Mutating a nanobody against the RCK C-terminal domain of TrkA

An aspartate in a surface loop stood out at this site, offering both its backbone and its charged side chain for hydrogen bonding. It belonged to the target, the RCK C-terminal domain of the Trk system potassium uptake protein TrkA from Halomonas elongata. Every structure and effect described here was computed by a predictive model, not measured.

Target sequence: VNVHSLRRGAAEAIEAIAHGDTQSSKVVGRAIGDIDLPSGTTIGAVVRGKEVLIAHDDVVVESGDHVILFVIDKRRIRDVERLFQV

Starting nanobody: QVQLVESGGGLVRTGGSLRLSCAASGSVSNFKTMKWYRQAPGLQREWIATIKRRSENIYASSVEGRFTGSRENEETVYLYLNNLEPEDTAVYYCEVYVGSSAVDYWGQGTQVTVSS

Predicted complex (target, then binder):
Amino acid sequence: VNVHSLRRGAAEAIEAIAHGDTQSSKVVGRAIGDIDLPSGTTIGAVVRGKEVLIAHDDVVVESGDHVILFVIDKRRIRDVERLFQV
Amino acid sequence: QVQLVESGGGLVRTGGSLRLSCAASGSVSNFKTMKWYRQAPGLQREWIATIKRRSENIYASSVEGRFTGSRENEETVYLYLNNLEPEDTAVYYCEVYVGSSAVDYWGQGTQVTVSS
Repeated sequence: VNVHSLRRGAAEAIEAIAHGDTQSSKVVGRAIGDIDLPSGTTIGAVVRGKEVLIAHDDVVVESGDHVILFVIDKRRIRDVERLFQV
Repeated sequence: QVQLVESGGGLVRTGGSLRLSCAASGSVSNFKTMKWYRQAPGLQREWIATIKRRSENIYASSVEGRFTGSRENEETVYLYLNNLEPEDTAVYYCEVYVGSSAVDYWGQGTQVTVSS
């Protein structure tokens, strides 16, 4: 998980890479609306190869995707890490 | 206290069908995705299904085509077990991950027994 602090102080931008398969992952194979996110956390975009997909609830995350999240409570960054662990 | 409760297990003959349910309460009812597992005596727990709303459900190859899951409402998920075989005999568990607490919750299980 890569973390990028936003200078406004309101949120952290997090880049997390989806690993694993639909069985092992809490993210891979799920539409964004099916992902059980930590409180104060939202997915903003999915980077797939050279494409950037604007996050909609029906977008399905695939293995290898880079998921861009915004988190308003930095303590939840560890929870994001656990969410993306296989 | 227990916040996930499986039910609907029982004894059924080969070829029979059962409907399992998993009811969530309290903070656990906020889940988006539910997994089902089963454990036969002496074996490791086996993932069998992932039940979602906005994307297709996913099933282990051992049950695909025979088991179907569906979410009834925010609190209850059904797992329909069809064409049951003796090898399906196991305790069946539901499991949810609740993102707001970052905790995995498990039910206590419901026994399914398939007789020859």

That aspartate was target D34, and the binder met it with K32 and T33 of CDR1 and residues 52 to 55 of CDR2. Numbering is sequential along each chain, not an antibody scheme. Each round placed two mutations in the working design, meaning the best binder so far.

Round 1 made T50->D in CDR2 and G99->W in CDR3. T50 had grazed target T22, and G99 the target loop from D36 to S39. The predicted effect on binding was negative. The tryptophan lay against target L37 to S39, R76 and D79, but binder T33 lost hydrogen bonds to target R30 and D36. The added bulk may have displaced its neighbours.

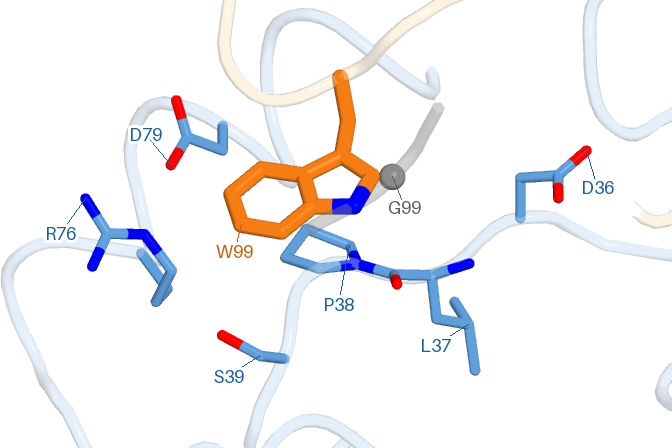
G99->W is shown near target D36 to S39, R76 and D79, with the old side chain gray, the new one orange and target residues blue. Here and below, any dashes link polar atoms that lie close in one sampled model; only those that persist from model to model count as bonds in the text.

Round 2 tried F31->R in CDR1 and A102->N in CDR3. F31 had brushed target D36, while A102 rested on target D79. The pair was expected to lower affinity sharply. The variant could not be placed reliably on the target, so no contacts were available to explain the loss.

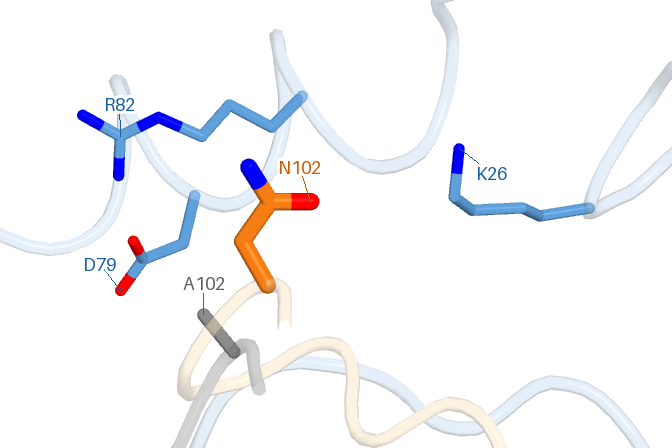
A102->N is shown with target K26, D79 and R82.

Round 3 combined T33->H and R53->K. T33 had hydrogen-bonded to target R30, D34 and D36, and the R53 backbone to target D34. With both in the sequence, predicted affinity was much lower. No trustworthy pose emerged. A histidine ring may not fit where the compact threonine sat, though the lysine could also have contributed.

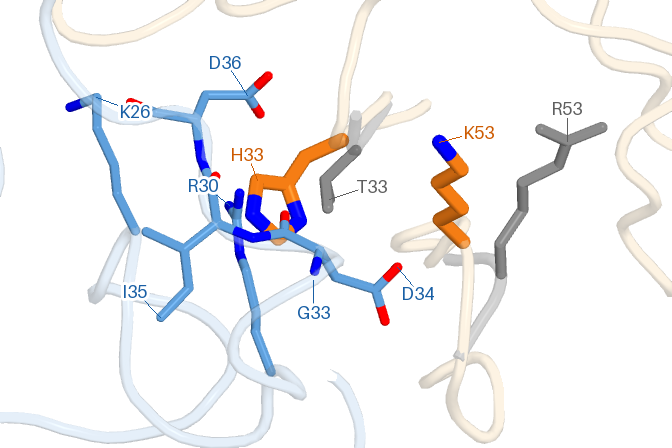
T33->H and R53->K are laid onto the earlier design's pose, beside target R30, D34 and D36.

Round 4 made V28->I in CDR1 and K52->F. V28 had no lasting contact, whereas K52 bonded to the target G29 backbone and leaned on target R30 and D34. The computed effect was negative. I28 stayed out of the interface. Phenylalanine kept the packing but could not donate the hydrogen bond, and binder T33 lost contacts with target R30 and D34, suggesting crowding by the ring.

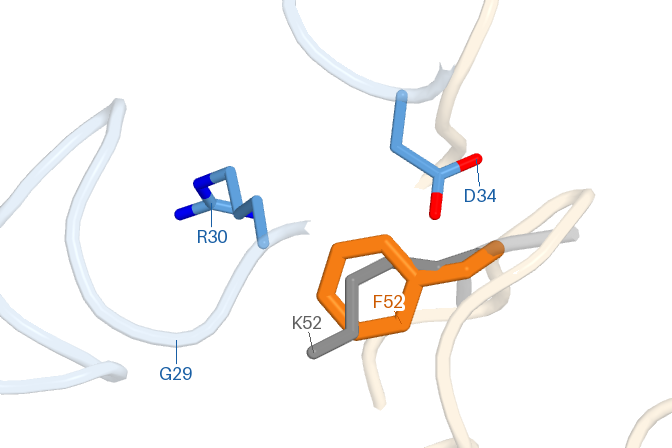
K52->F is shown with target G29, R30 and D34.

Round 5 introduced R54->Y and S55->A. R54 had formed salt bridges with target D57 and D58, and S55 hydrogen bonds with target A31 and D34. These mutations were expected to weaken binding greatly. The pose was uncertain, but removing a positive charge and a hydroxyl plausibly left the target's aspartates short of partners.

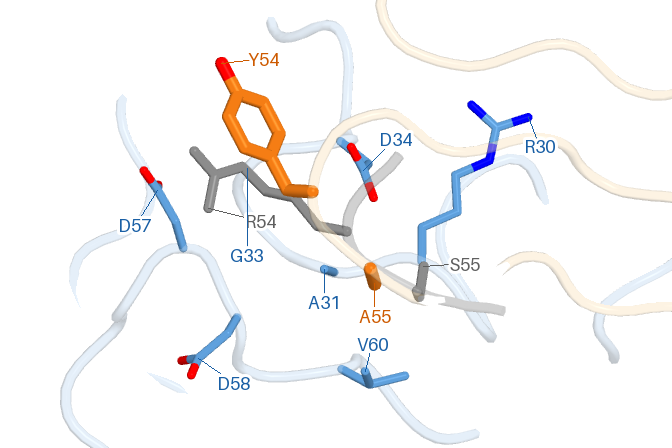
R54->Y and S55->A are shown with target A31, D34, D57 and D58.

Round 6 paired K52->Y with Y97->D in CDR3. K52 had touched target G29, R30 and D34, and Y97 lay against target K26 and L83. Once both were in place, modelled affinity was far lower, with no dependable complex. Aspartate would cover a leucine poorly, and tyrosine may have crowded position 52.

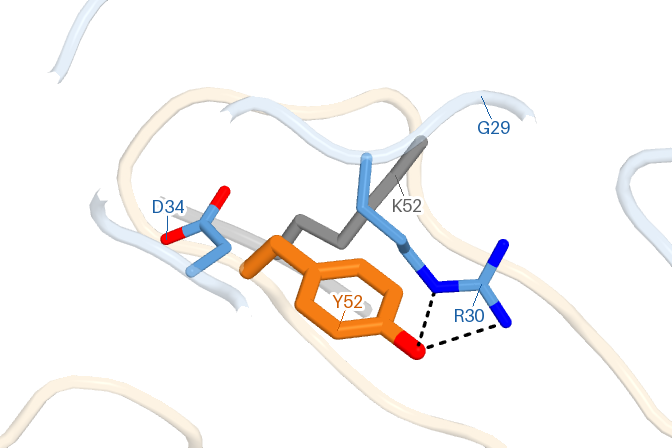
K52->Y is shown with target G29, R30 and D34.

Round 7 made I58->E in CDR2 and D104->E in CDR3. I58 had rested on target T22, and D104 only just reached target K26. The predicted effect was positive, and both mutations entered the working design. E58 kept the packing and added a hydrogen bond to target T22, while E104 remained marginal. A polar partner probably suited the threonine's hydroxyl, although neither mutation was tested alone.

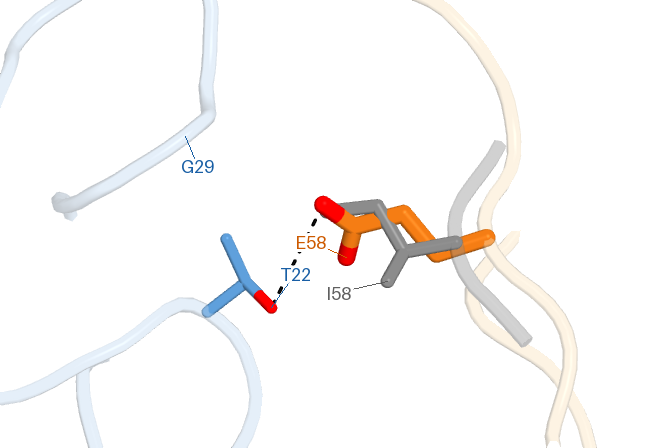
I58->E is shown with target T22 and G29.

Round 8 tried T33->S and E58->K. T33 had bonded to target R30, D34 and D36, and E58 to target T22. The pair was expected to cut affinity severely, and it gave no reliable pose. Serine lacks threonine's methyl group for packing, and lysine reversed the charge at position 58; either could have mattered.

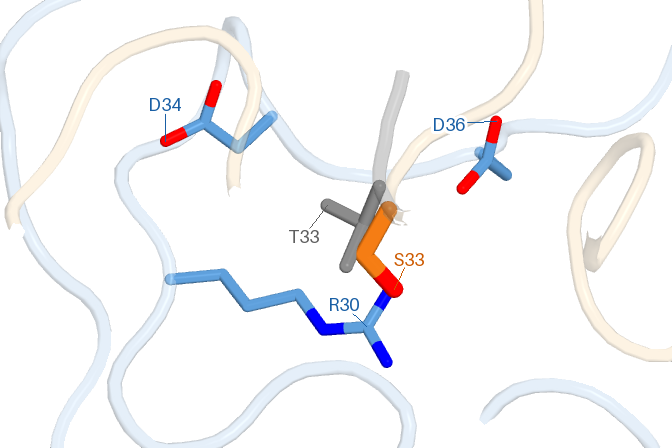
T33->S is laid onto the earlier design's pose, beside target R30, D34 and D36.

Round 9 combined R53->Q and Y97->N. The R53 backbone had bonded to target D34, and Y97 lay on target K26. With these changes, predicted affinity was much lower. The binding geometry was unresolved, though losing the aromatic ring was a plausible cause shared with round 6.

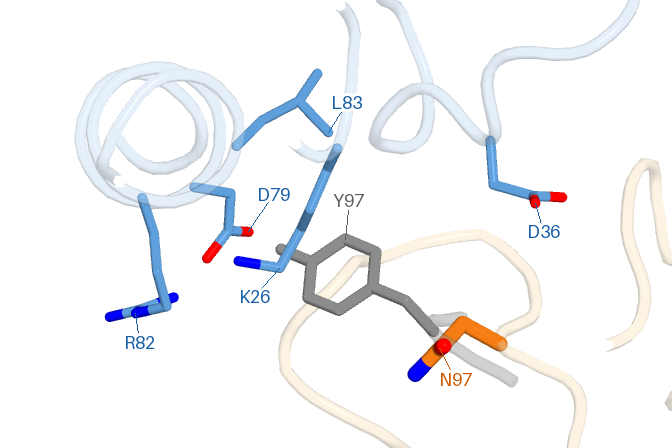
Y97->N is shown with target K26, R82 and L83.

Round 10 made K35->N in CDR1 and G99->L. K35 had bonded to the target Q23 backbone, close to the like charge of target R30, and G99 skimmed target D36 to S39. The computed effect was strongly negative. No convincing pose was found. Asparagine may have been too short, or leucine too large for the glycine's place.

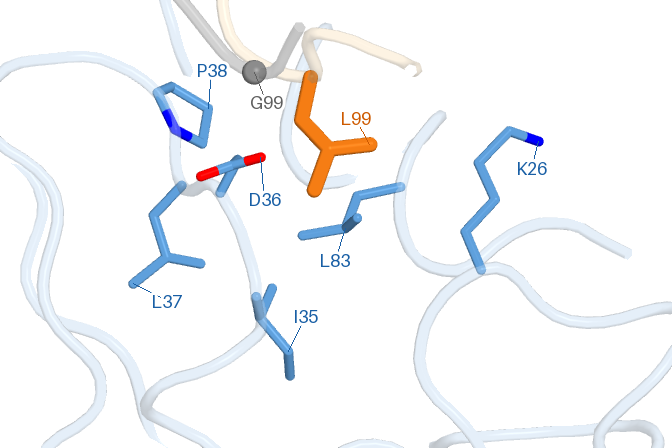
G99->L is shown with target K26, I35 to P38 and L83.

Round 11 introduced K52->S and, in CDR3, S100->E. K52 had contacted target G29, R30 and D34, while S100 grazed target L37 to S39 and R76. The pair was expected to raise affinity, and both were kept. S52 hydrogen-bonded to target R30, and E100 gained hydrogen bonds to target S39 and a salt bridge with target R76. Binder T50 settled against R30, although binder K32 let go of target I35 and D36. The new charge pair and the extra room beside R30 may both have helped.

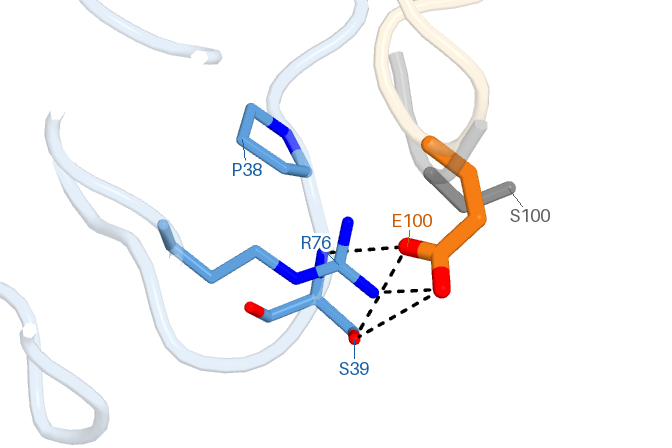
S100->E is shown with target P38, S39 and R76.

Round 12 tried S52->Y and E56->I, both in CDR2. Each old residue had hydrogen-bonded to target R30, E56 through its backbone. After these substitutions, modelled affinity was far lower. Tyrosine pressed on target R30 and D34 without the bond, and isoleucine made no stable contact. Binder T50 also left R30, so the arrangement around that arginine had probably been disturbed.

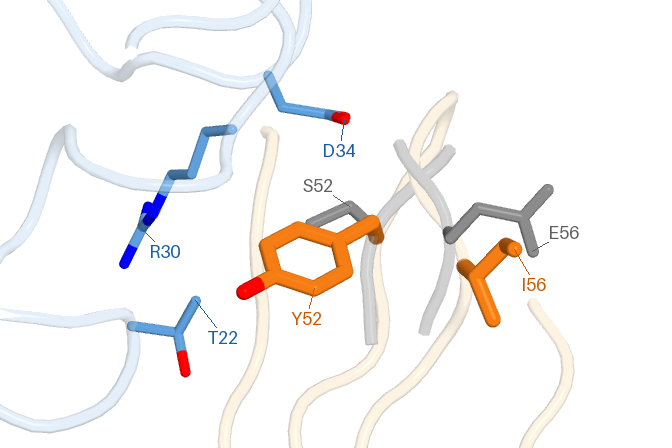
S52->Y and E56->I are shown with target T22, R30 and D34.

Round 13 made G99->D and A102->L. By then the G99 backbone bonded to target D36, and A102 rested on target R82. The predicted effect was strongly negative, and the pose was unreliable. An aspartate beside target D36 could have been repelled, and leucine may have exceeded the space available.

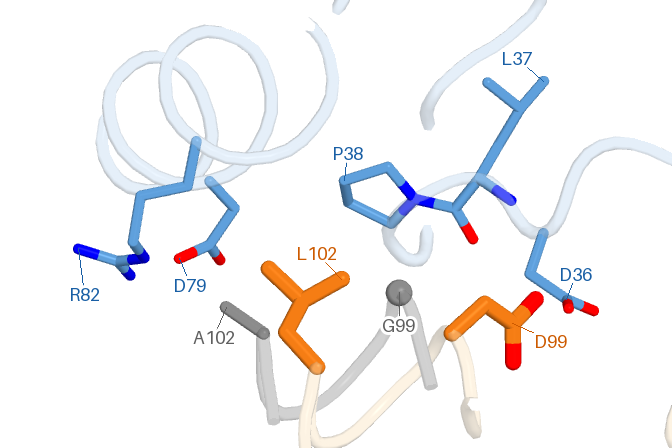
G99->D and A102->L are shown with target D36 to P38, D79 and R82.

Round 14 combined V98->P and A102->R in CDR3. V98 had lightly touched target D36, and A102 sat against target R82. The mutations were expected to lower affinity greatly. Proline made no persistent contact, arginine put its positive charge against target R82, and binder Y97 lost target L83. Repulsion and a stiffened loop were both plausible causes.

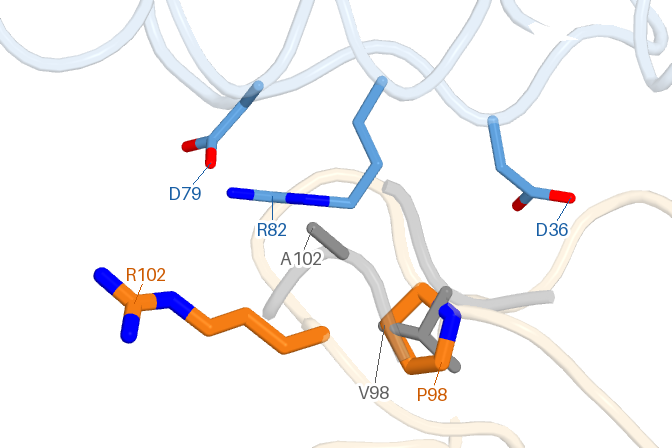
A102->R and V98->P are shown with target D36, D79 and R82.

Round 15 tried R54->H and Y97->F. R54 had lain along target A31, G33 and D34 and bridged to target D57 and D58; Y97 covered target K26 and L83. With both mutations present, predicted affinity was much lower. Phenylalanine kept the ring's contacts and added target R82, but histidine held only target D34. The lost salt bridges seemed the likelier cause, though binder E58, G99 and E100 also lost hydrogen bonds.

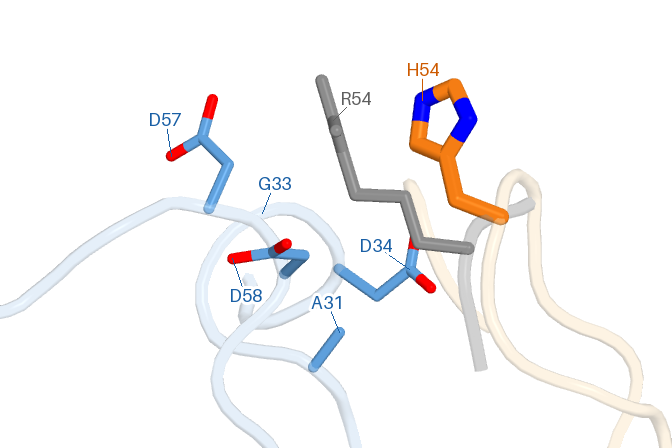
R54->H is shown with target D34, D57 and D58.

Round 16 made R54->P and G99->R. Besides its salt bridges, R54 had a backbone bond to target D34, as G99 did to target D36. The computed effect was strongly negative, with no credible pose. Proline has neither a charge nor a backbone amide hydrogen, and arginine was perhaps too bulky at position 99.

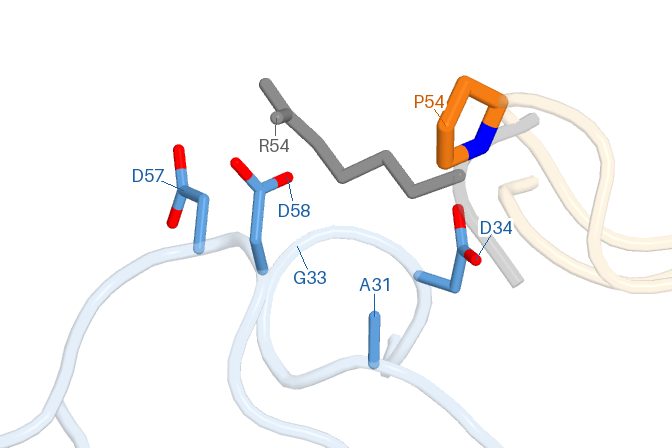
R54->P is laid onto the earlier design's pose, beside target D34, D57 and D58.

Round 17 introduced K35->R and E56->K. K35 had bonded to the backbone of target T22, Q23 and S25, and the E56 backbone to target R30. The pair was expected to raise affinity and joined the working design. R35 merely brushed target S25 and K26, K56 kept the backbone bond, and binder E104 came to rest on target K26. These contacts did not readily explain the gain.

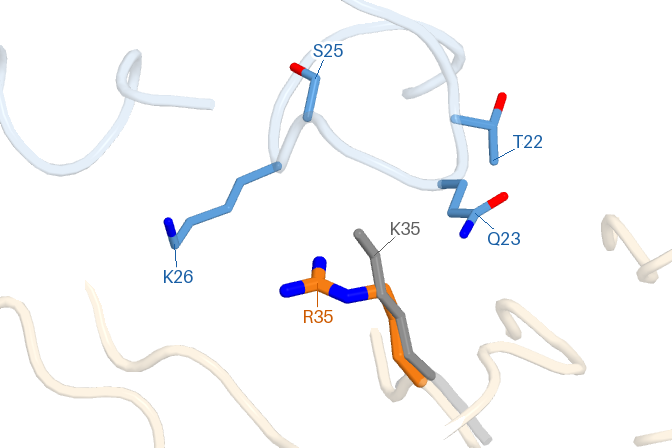
K35->R is shown with target T22, Q23, S25 and K26.

Round 18 paired S52->R with R54->Y. S52 had bonded to target R30, and R54 bridged to target D57 and D58. Once these were in the sequence, modelled affinity was far lower. Tyrosine preserved the packing and backbone bond but not the salt bridges, and R52 touched only target D34. Binder T50, S55 and K56 all lost target R30, which the large, like-charged R52 may have pushed away.

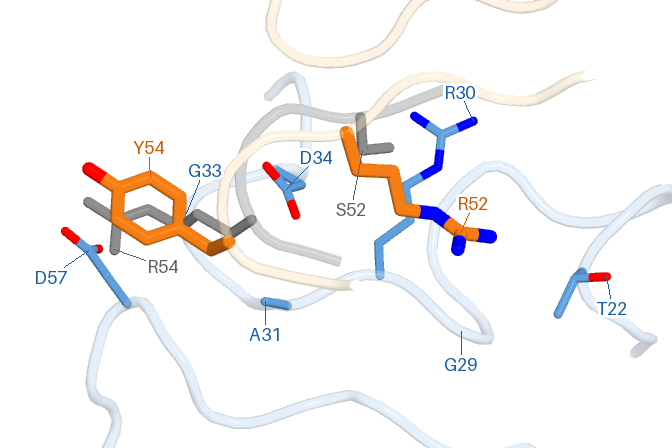
R54->Y and S52->R are shown with target R30, D34, D57 and D58.

Round 19 made E58->Q and G99->A. E58 lay on target T22 and by then formed a salt bridge with target R30, while the G99 backbone bonded to target D36. The predicted effect was negative. Alanine kept that bond and added packing on target D36 to P38. Glutamine retained T22 but lost the salt bridge, and binder T50, S52 and S55 also lost contacts with R30, suggesting that the acid had helped position that arginine.

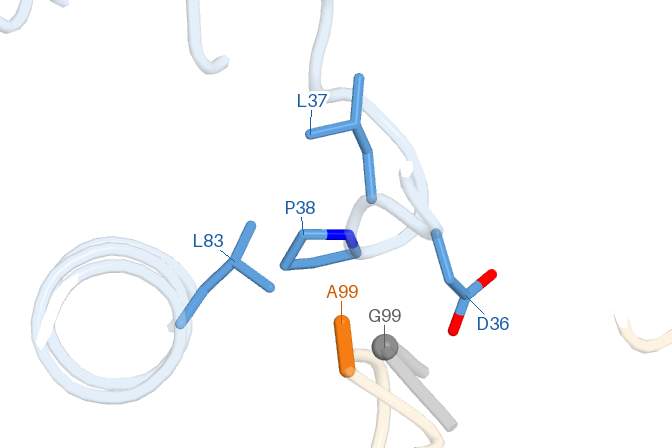
G99->A is shown with target D36, L37, P38 and L83.

The best design overall was the working design from round 17, predicted to bind far better than the start. It carried K35->R, K52->S, E56->K, I58->E, S100->E and D104->E.

Final nanobody: QVQLVESGGGLVRTGGSLRLSCAASGSVSNFKTMRWYRQAPGLQREWIATISRRSKNEYASSVEGRFTGSRENEETVYLYLNNLEPEDTAVYYCEVYVGESAVEYWGQGTQVTVSS

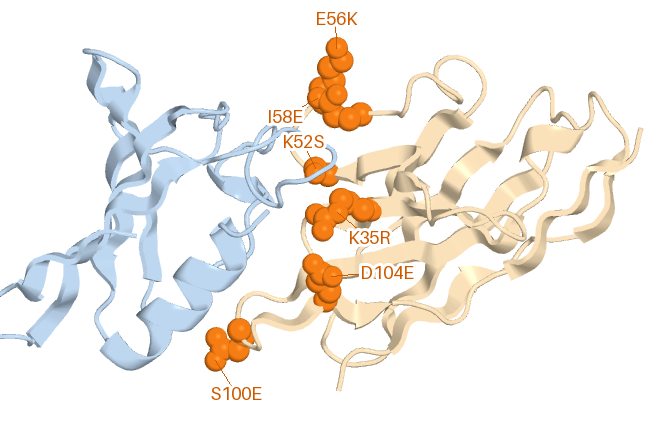
The whole final complex is shown with the target pale blue, the binder pale orange and the side chains that differ from the start as orange spheres.

Because mutations came in pairs, the preferences of single positions remained inferences. The predictions favored a CDR2 that held target D34 through the backbone of residues 53 to 55 and the S55 hydroxyl, with an arginine at 54 reaching target D57 and D58. Around target R30 they favored a small hydrogen-bonding residue at binder position 52 and a glutamate at 58. In CDR3 they favored glutamates at 100 and 104, facing target R76 and K26 respectively, and a tyrosine at 97 over target K26 and L83. Binder T33, G99 and A102 were best left alone, while R35 and K56 were favored together for unclear reasons.

The changes to avoid in the binder, according to the predictions, were bulk at 52, 99 or 102, loss of the charge at 54 or 58, and a positive side chain against target R82. Added packing did not guarantee better predicted binding, and the favored design combined matched charges with small residues where the two chains came close.